The target was a MoaF-related domain-containing protein from Gammaproteobacteria.

Target sequence: MKYLGKMVEYSYEVGEAYSIKFSQNHCTWLCTQGNMKGATGDELYSATEVASNVLFVSWLEGNGEVVSLVLNFDEMRIYCSYVEPAQGRHQWEGTISYWGPIK

Starting minibinder sequence: MSEILERYFEKADREIDSDVSEAELAAELDAIVREAERSDASISREELEESIERGAEIYEKHKPKYPRKARIFGKLLSRAQTTLYRKGQQ

Computed backbone of the complex, before any changes:
């Protein structure tokens, strides 16, 4: 699966929304709707195609949080697990609304 | 506005602009989120939308001086909002 030079847009149930742009070694995420609209980060990430049209993405943020995403482009669903060092593991899921060239 | 979310907003708005550490802020706000998880309280879609507006205001207010604390505030708020909203859909 080719993901370099592409982006994904997705949202969670409460309407919090994000985009991620994939480059060679880093991805750039942006909060496009929600409490932190405009928040952004640039992360050193890993991505693995774990099944046809299913991408597993992970990174470590500068605040020590670990983010793991499963992007299922057949279902157009996202599944996120993240770990906060002091508060533990949390899991979210949502809907993918765009997968394709960087807009 | 939900009483749980009101306490969350009041505590966060006061403590972000203070000498409370990032770790202490996270622990105090997480305690309120856990209270929401254990409670019977819920919020409507309208209350959720109102809380997002207030969350965005507090985030923008503090982001210039305290970007890491503002980030902690916003992430934990999203958990509380999701929990309370889901309870209202049952």
């Amino acid at each position: 699966m080719k993901y370099l030079g592409k982006m994904v847009e997705y949202s969670y149930e409460v309407g919090e929304a994000y985009s991620i742009k994939f480059s060679q070694n880093h991805c750039t995420w942006l909060c496009t709707q929600g409490n932190m609209k405009g928040a952004t980060g640039d992360e050193l990430y890993s991505a693995t195609e774990v099944a046809s049209n299913v991408l597993f993405v992970s990174w470590l943020e500068g605040n020590g949080e670990v983010v793991s995403l499963v992007l299922n482009f057949d279902e157009m669903r996202i599944y996120c697990s993240y770990v906060e060092p002091a508060q533990g593991r949390h899991q979210w899921e949502g809907t993918i609304s765009y997968w394709g060239p960087i807009k | 506005m939900s009483e749980i979310l009101e306490r969350y907003f009041e505590k966060a708005d006061r403590e972000i602009d203070s000498d409370v550490s990032e770790a202490e802020l996270a622990a105090e706000l997480d305690a309120i989120v856990r209270e929401a998880e254990r409670s019977d309280a819920s919020i409507s879609r309208e209350e959720l939308e109102e809380s997002i507006e207030r969350g965005a205001e507090i985030y923008e207010k503090h982001k210039p001086k305290y970007p890491r604390k503002a980030r902690i505030f916003g992430k934990l708020l999203s958990r509380a909002q999701t929990t309370l909203y889901r309870k209202g859909q049952q």

All structures were predicted, and effects on binding were inferred from computed assessments of their interfaces rather than measured.

## Variant 1: A56G/L77F

Together, A56G in helix 3 and L77F in helix 4 were expected to reduce affinity greatly. Binder A56 had grazed target G34 and N35, and binder L77 had rested against N35. After the edits, the binder could not be placed reliably on the target. Glycine may have weakened its helix, or phenylalanine may have been too bulky, but the effects could not be separated. The starting design was retained.

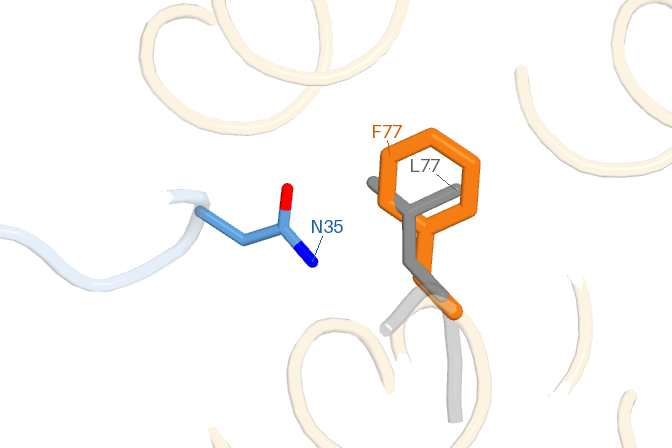
L77F beside target N35, with the old side chain in gray, the new one in orange and the target residue in blue. Dashes in these pictures mark polar contacts in a single prediction; some don't hold up in repeat predictions, and the text doesn't count them.

## Variant 2: I52Q/K63S

The helix 3 edits I52Q/K63S were expected to enhance affinity. Binder I52 had lain against target G34, whereas glutamine, with its polar amide, formed a hydrogen bond to the backbone of target V14. Binder K63 had only brushed target G38, and serine made no lasting contact. A backbone hydrogen bond also appeared between binder A56 and target N35. The new bonds plausibly helped, although neither edit was tested alone. Both were carried forward.

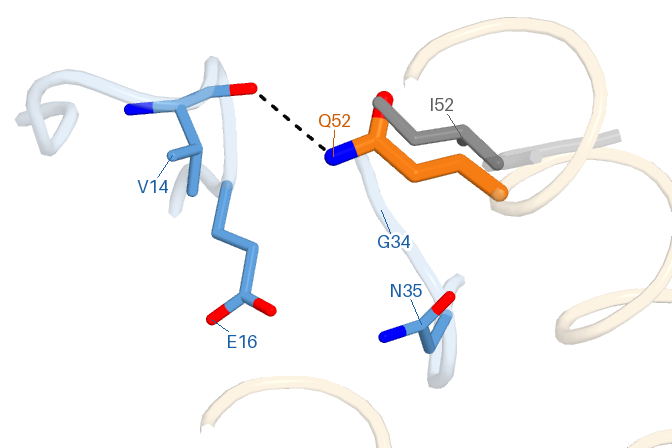
I52Q with target V14, E16, G34 and N35.

## Variant 3: Y59W

A reduction in affinity was expected from Y59W in helix 3. Tyrosine and tryptophan both lay against target M36 and A39, so the larger ring found no new partner. The contacts did not explain the loss, and Y59 stayed.

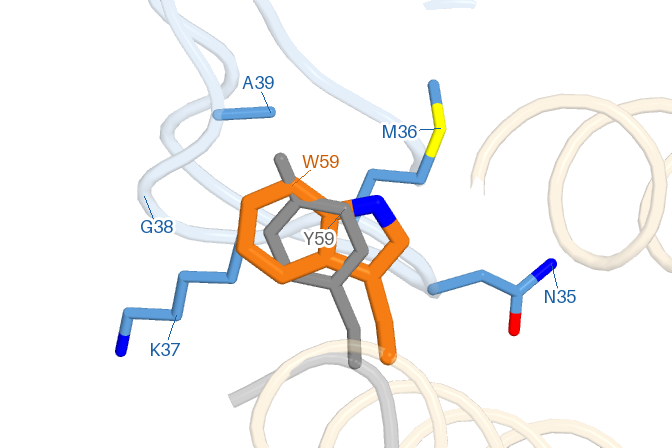
Y59W beside the target stretch from N35 to A39.

## Variant 4: D30G

D30G, in helix 2, was expected to leave affinity about the same. Aspartate had rested against target Q87, which glycine hardly reached. Q87 instead formed hydrogen bonds with binder R34 and the backbone of binder A26, while binder R71 lost a salt bridge to target E61. Gains and losses may have cancelled, and the edit was not adopted.

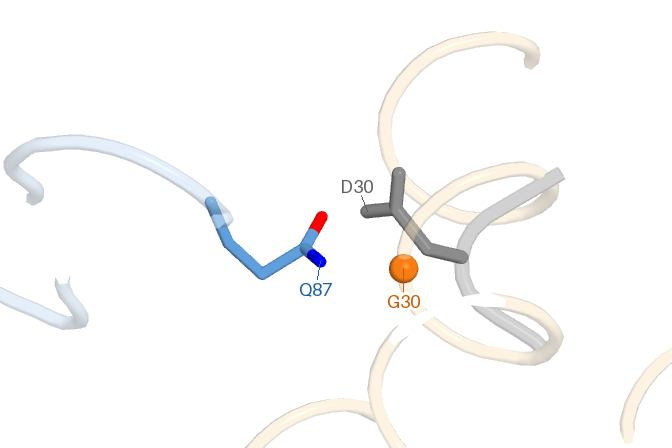
D30G beside target Q87.

## Variant 5: K75R/S78M

With K75R/S78M in helix 4, affinity was expected to rise. Arginine kept the lysine's contact with target M36 and its salt bridges to target E61 and E65, and added packing and a hydrogen bond with target Y82. Methionine gave up the serine's hydrogen bonds to target E16 and N35 but settled against target Y12, V14, E16 and W92.

A long, flexible, nonpolar side chain suits such a largely hydrophobic patch, and arginine's broad guanidinium group can engage several partners at once. Either edit could have supplied the gain, and both entered the best design so far.

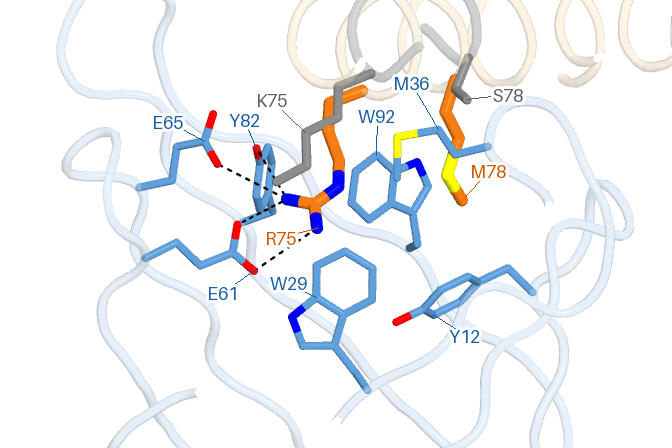
K75R/S78M with target Y12, W29, M36, E61, E65, Y82 and W92.

## Variant 6: Q52R

Q52R in helix 3 was expected to reduce affinity. Arginine preserved the hydrogen bond to the backbone of target V14 and added packing against target V14 and G15, so the contacts alone did not account for the result. Confining a long, charged side chain without a salt bridge may have cost more than the packing returned. Q52 was kept.

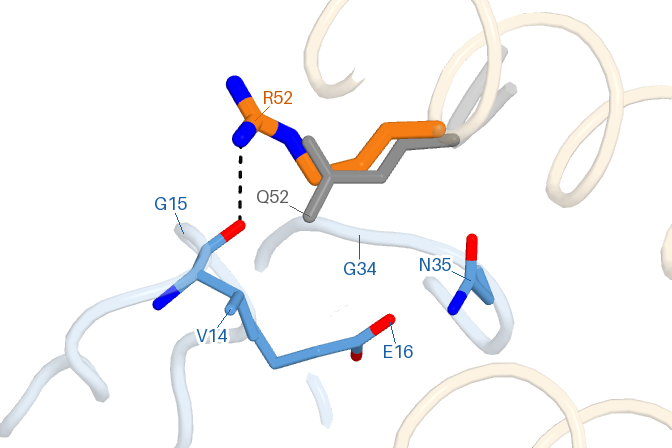
Q52R with target V14, G15, E16, G34 and N35.

## Variant 7: D30G

Tried again on the design carrying K75R/S78M, D30G was expected to enhance affinity. As before, removing this helix 2 side chain appeared to free target Q87 for hydrogen bonds with binder R34 and the backbone of binder A26. This time binder R86 also bonded to the backbone of target Q91, and the salt bridge lost was between binder R75 and target E65. The value of the edit evidently depended on the surrounding sequence. G30 was carried forward.

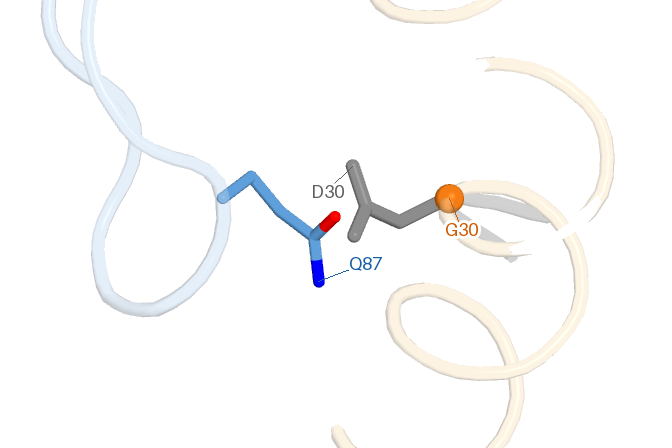
D30G and the neighboring target residue Q87.

## Variant 8: L77A

Little change in affinity was expected from L77A in helix 4. Alanine still sat against target N35, as leucine had, which suggested that the outer atoms of leucine contributed little. The best design so far kept L77.

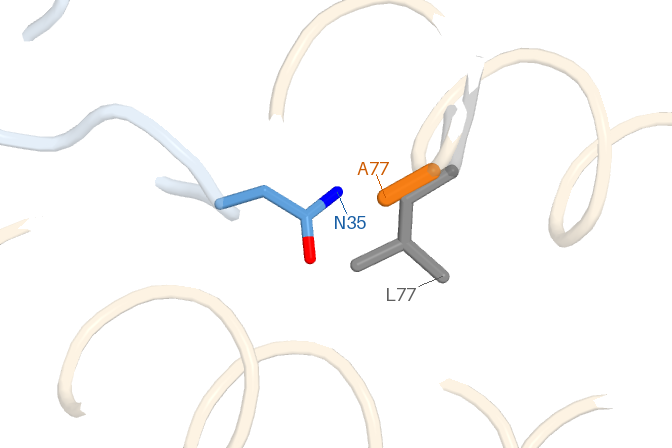
L77A beside target N35.

## Variant 9: I72M

The helix 4 edit I72M was expected to have no appreciable effect on affinity. Isoleucine had only skimmed target N63, and methionine came just within reach of target E84. The position seemed too peripheral for this exchange of nonpolar side chains to matter, and I72 remained.

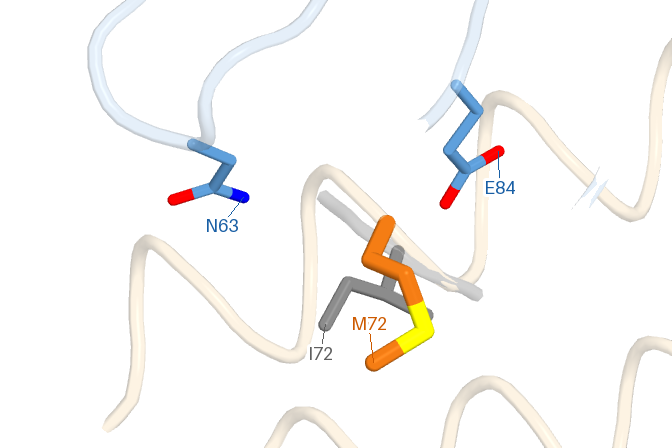
I72M with target N63 and E84.

## Variant 10: L77G

L77G was expected to lower affinity. Glycine nearly lost the contact with target N35, and neighboring binder M78 no longer packed against target V14, although a few contacts formed elsewhere. Since alanine had been tolerated, a single methyl group was apparently enough here, whether to meet N35 or to keep helix 4 steadier than flexible glycine could. The edit was dropped.

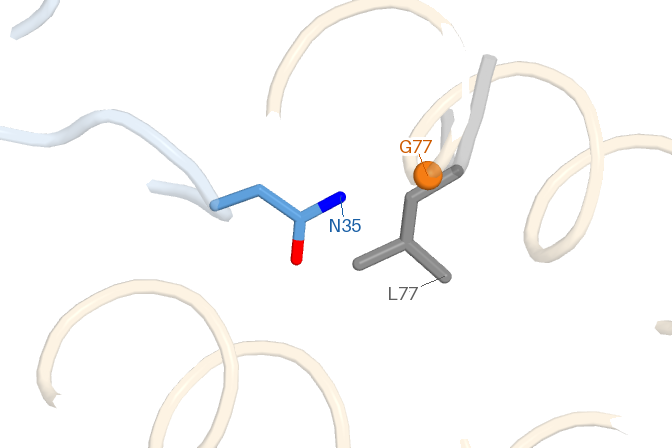
L77G next to target N35.

## Variant 11: Q52H/M78R

A large loss of affinity was expected from Q52H/M78R, in helices 3 and 4. Histidine maintained the hydrogen bond to the backbone of target V14 and lay against target G15 and G34. Arginine still met target E16 and W92 and formed a salt bridge with E16, but it lacked methionine's packing against target Y12 and V14. Placing a charge in this hydrophobic patch was a likely cause, though histidine could have contributed. Neither edit was kept.

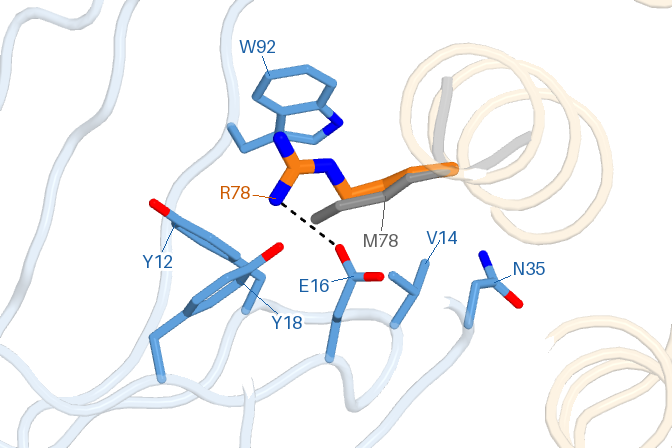
M78R with target Y12, V14, E16, Y18, N35 and W92.

## Variant 12: R71K

R71K in helix 4 was expected to enhance affinity. Arginine had leaned on target W29, bonded to the backbone of target T40 and paired with target E61. Lysine gave up the W29 and T40 contacts but formed salt bridges with both E61 and target E65. Its compact charged tip may have fitted better between the carboxylates, restoring a partner to E65, which had lost binder R75 in variant 7. K71 joined the best design so far.

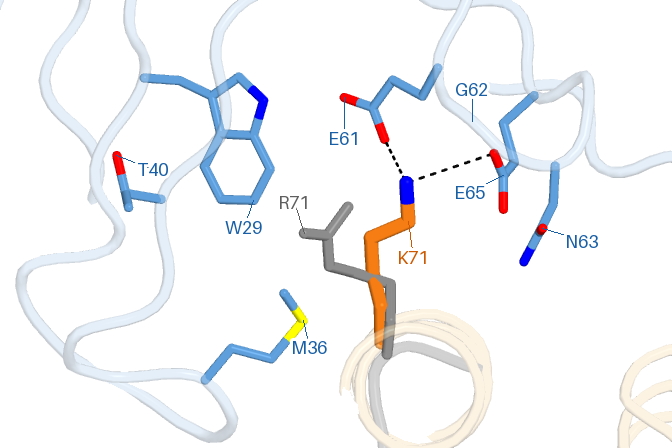
R71K among target residues including W29, T40, E61 and E65.

## Variant 13: G74A/Q81F

The helix 4 pair G74A/Q81F was expected to reduce affinity sharply. Binder G74 had lightly touched target N35 and M36, and alanine now pressed against M36. Binder Q81 had formed a hydrogen bond to N35, which phenylalanine could not replace, and the ring only grazed target V14 and N35. The missing bond, crowding by the added methyl group or both could have been responsible. The pair was discarded.

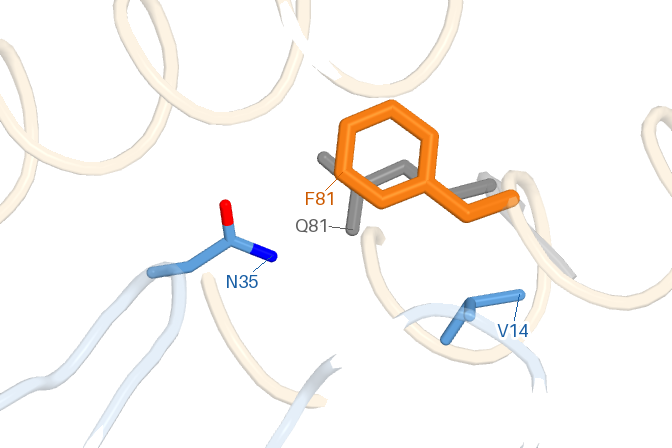
Q81F with target V14 and N35.

## Variant 14: L48Y

Affinity was expected to fall steeply with L48Y in helix 3. Tyrosine lay against target V14 just as leucine had, but V14 lost its packing with binder M78 and its backbone hydrogen bond with binder R45. The larger ring may have displaced the other binder residues gathered around this valine. L48 was retained.

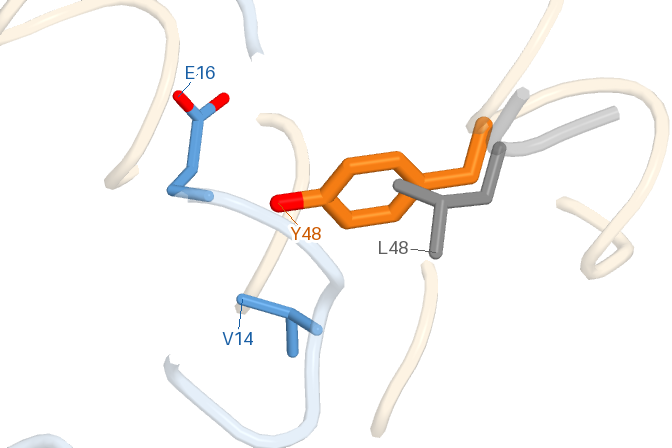
L48Y with target V14 and E16.

## Variant 15: A26L/R86S

A26L/R86S was expected to leave affinity essentially unchanged. In helix 2, leucine packed against target E84 and Q87, where alanine had scarcely reached Q87. In helix 4, serine made no stable contact, forfeiting arginine's packing and salt bridge with target E13 and its hydrogen bond to the backbone of target Q91. One edit may have offset the other, or both may have mattered little. Neither was carried forward.

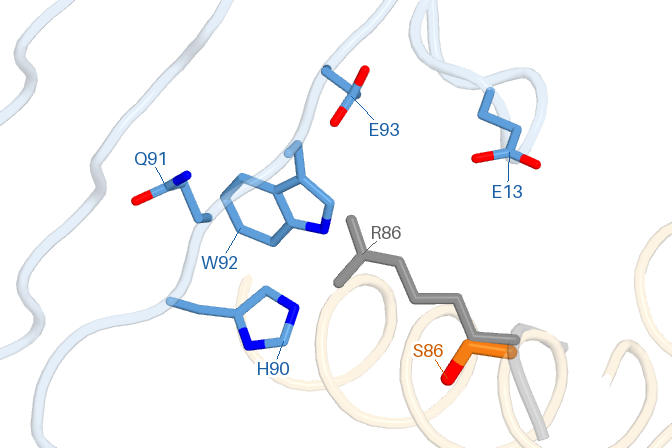
R86S with target E13, H90, Q91, W92 and E93.

## Variant 16: G55F

G55F, in helix 3, was expected to reduce affinity substantially. Phenylalanine rested on target N35, which glycine had only brushed. However, binder Y59 lost contact with target A39, binder K71 lost its salt bridge to target E65, and binder R45 lost its bond to the backbone of target V14. These scattered losses suggested that the ring had shifted the binder on the target. G55 stayed.

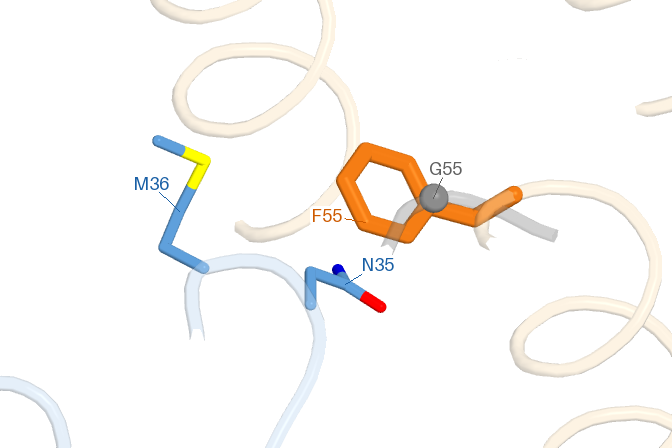
G55F with target N35 and M36.

## Variant 17: R68H

No real change in affinity was expected from R68H in helix 4. Arginine had made only glancing contact with target N63, whereas histidine formed hydrogen bonds to it through both backbone and side chain. Such bonds at the edge of an interface may do little more than replace bonds to water. The best design so far kept R68.

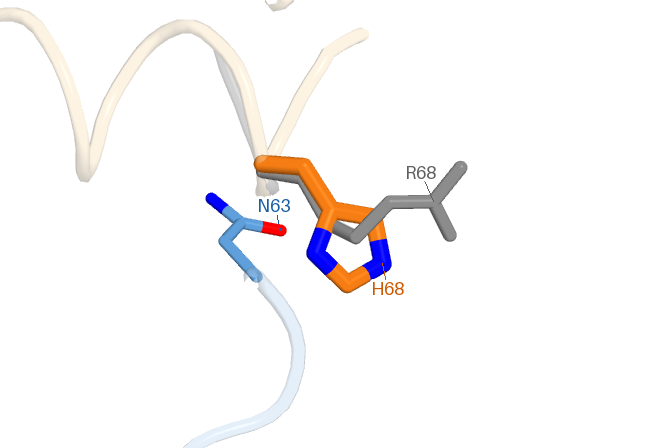
R68H beside target N63.

## Variant 18: R75A

The helix 4 edit R75A was expected to reduce affinity greatly. Alanine still touched target Y82 but lost the hydrogen bond to it, along with the packing against target M36 and the salt bridge to target E61. This single edit indicated that a long, positively charged side chain mattered here, although it did not separate reach from charge. R75 was retained.

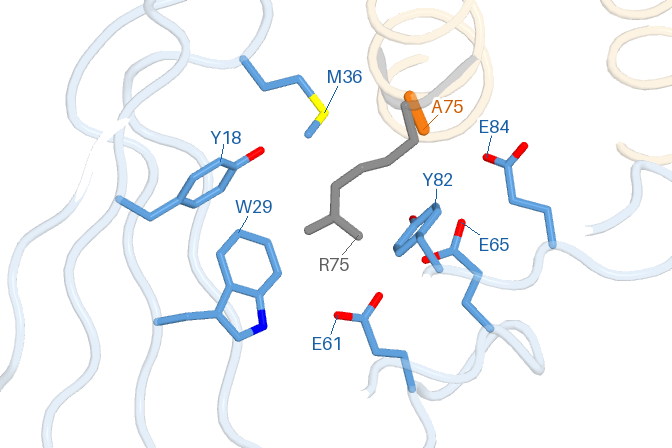
R75A among target residues including M36, E61, E65 and Y82.

## Variant 19: L76E/T82S

Lower affinity was expected from L76E/T82S in helix 4. Leucine had rested against target E84, and glutamate, while touching target Q87, brought a second negative charge close to E84. Serine kept threonine's hydrogen bond to target W92 but, lacking the methyl group, lost the packing against target V14 and W92. Charge repulsion and lost packing were both plausible causes, and neither edit was adopted.

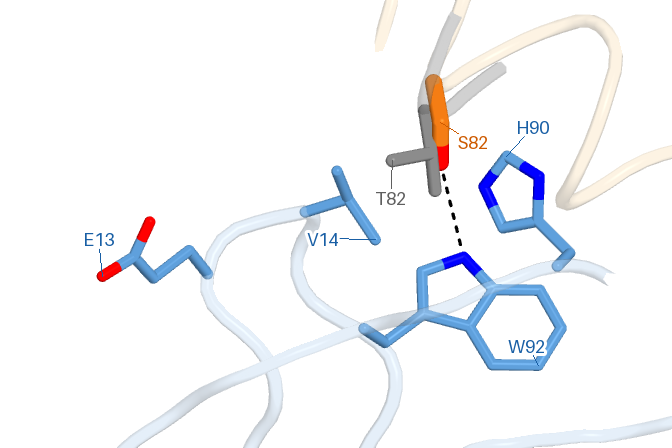
T82S with target E13, V14, H90 and W92.

## The final design and the target's preferences

The best design overall was variant 12, which carried D30G/I52Q/K63S/R71K/K75R/S78M. Its interface was predicted with confidence, and its affinity was expected to be far higher than that of the starting design.

Final sequence: MSEILERYFEKADREIDSDVSEAELAAELGAIVREAERSDASISREELEESQERGAEIYEKHSPKYPRKAKIFGRLLMRAQTTLYRKGQQ

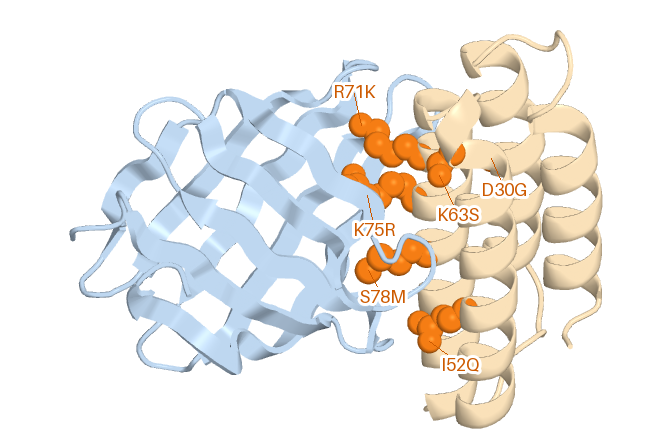
The final complex, with the target in pale blue, the binder in pale orange and the side chains that differ from the start as orange spheres.

The predictions favored an interface carried mainly by binder helix 4. Positive side chains, K71 and R75, faced the acidic target pair E61 and E65, with R75 also reaching target M36 and Y82. Nonpolar M78 covered the patch formed by target Y12, V14 and W92, assisted by binder T82. Binder Q81 offered an amide to target N35, and uncharged L76 lay against target E84. Support for the choices at 76, 78, 81 and 82 came only from paired edits.

On helix 3, the predictions favored leucine at 48 against target V14, glutamine at 52 bonding to that valine's backbone, and tyrosine at 59 against target M36 and A39. On helix 2, glycine at 30, near target Q87, helped only once R75 and M78 were present.

The predictions disfavored larger aromatic side chains at binder positions 48, 55 and 59, arginine at 52, alanine at 75, and glycine at 77, where alanine sufficed. With less certainty, they also argued against a positive charge at 78, a negative charge at 76 and an aromatic ring at 81. Added contacts alone did not reliably raise predicted affinity, and the favored designs preserved both the packing around target V14 and the charge pairing at the target's acidic patch.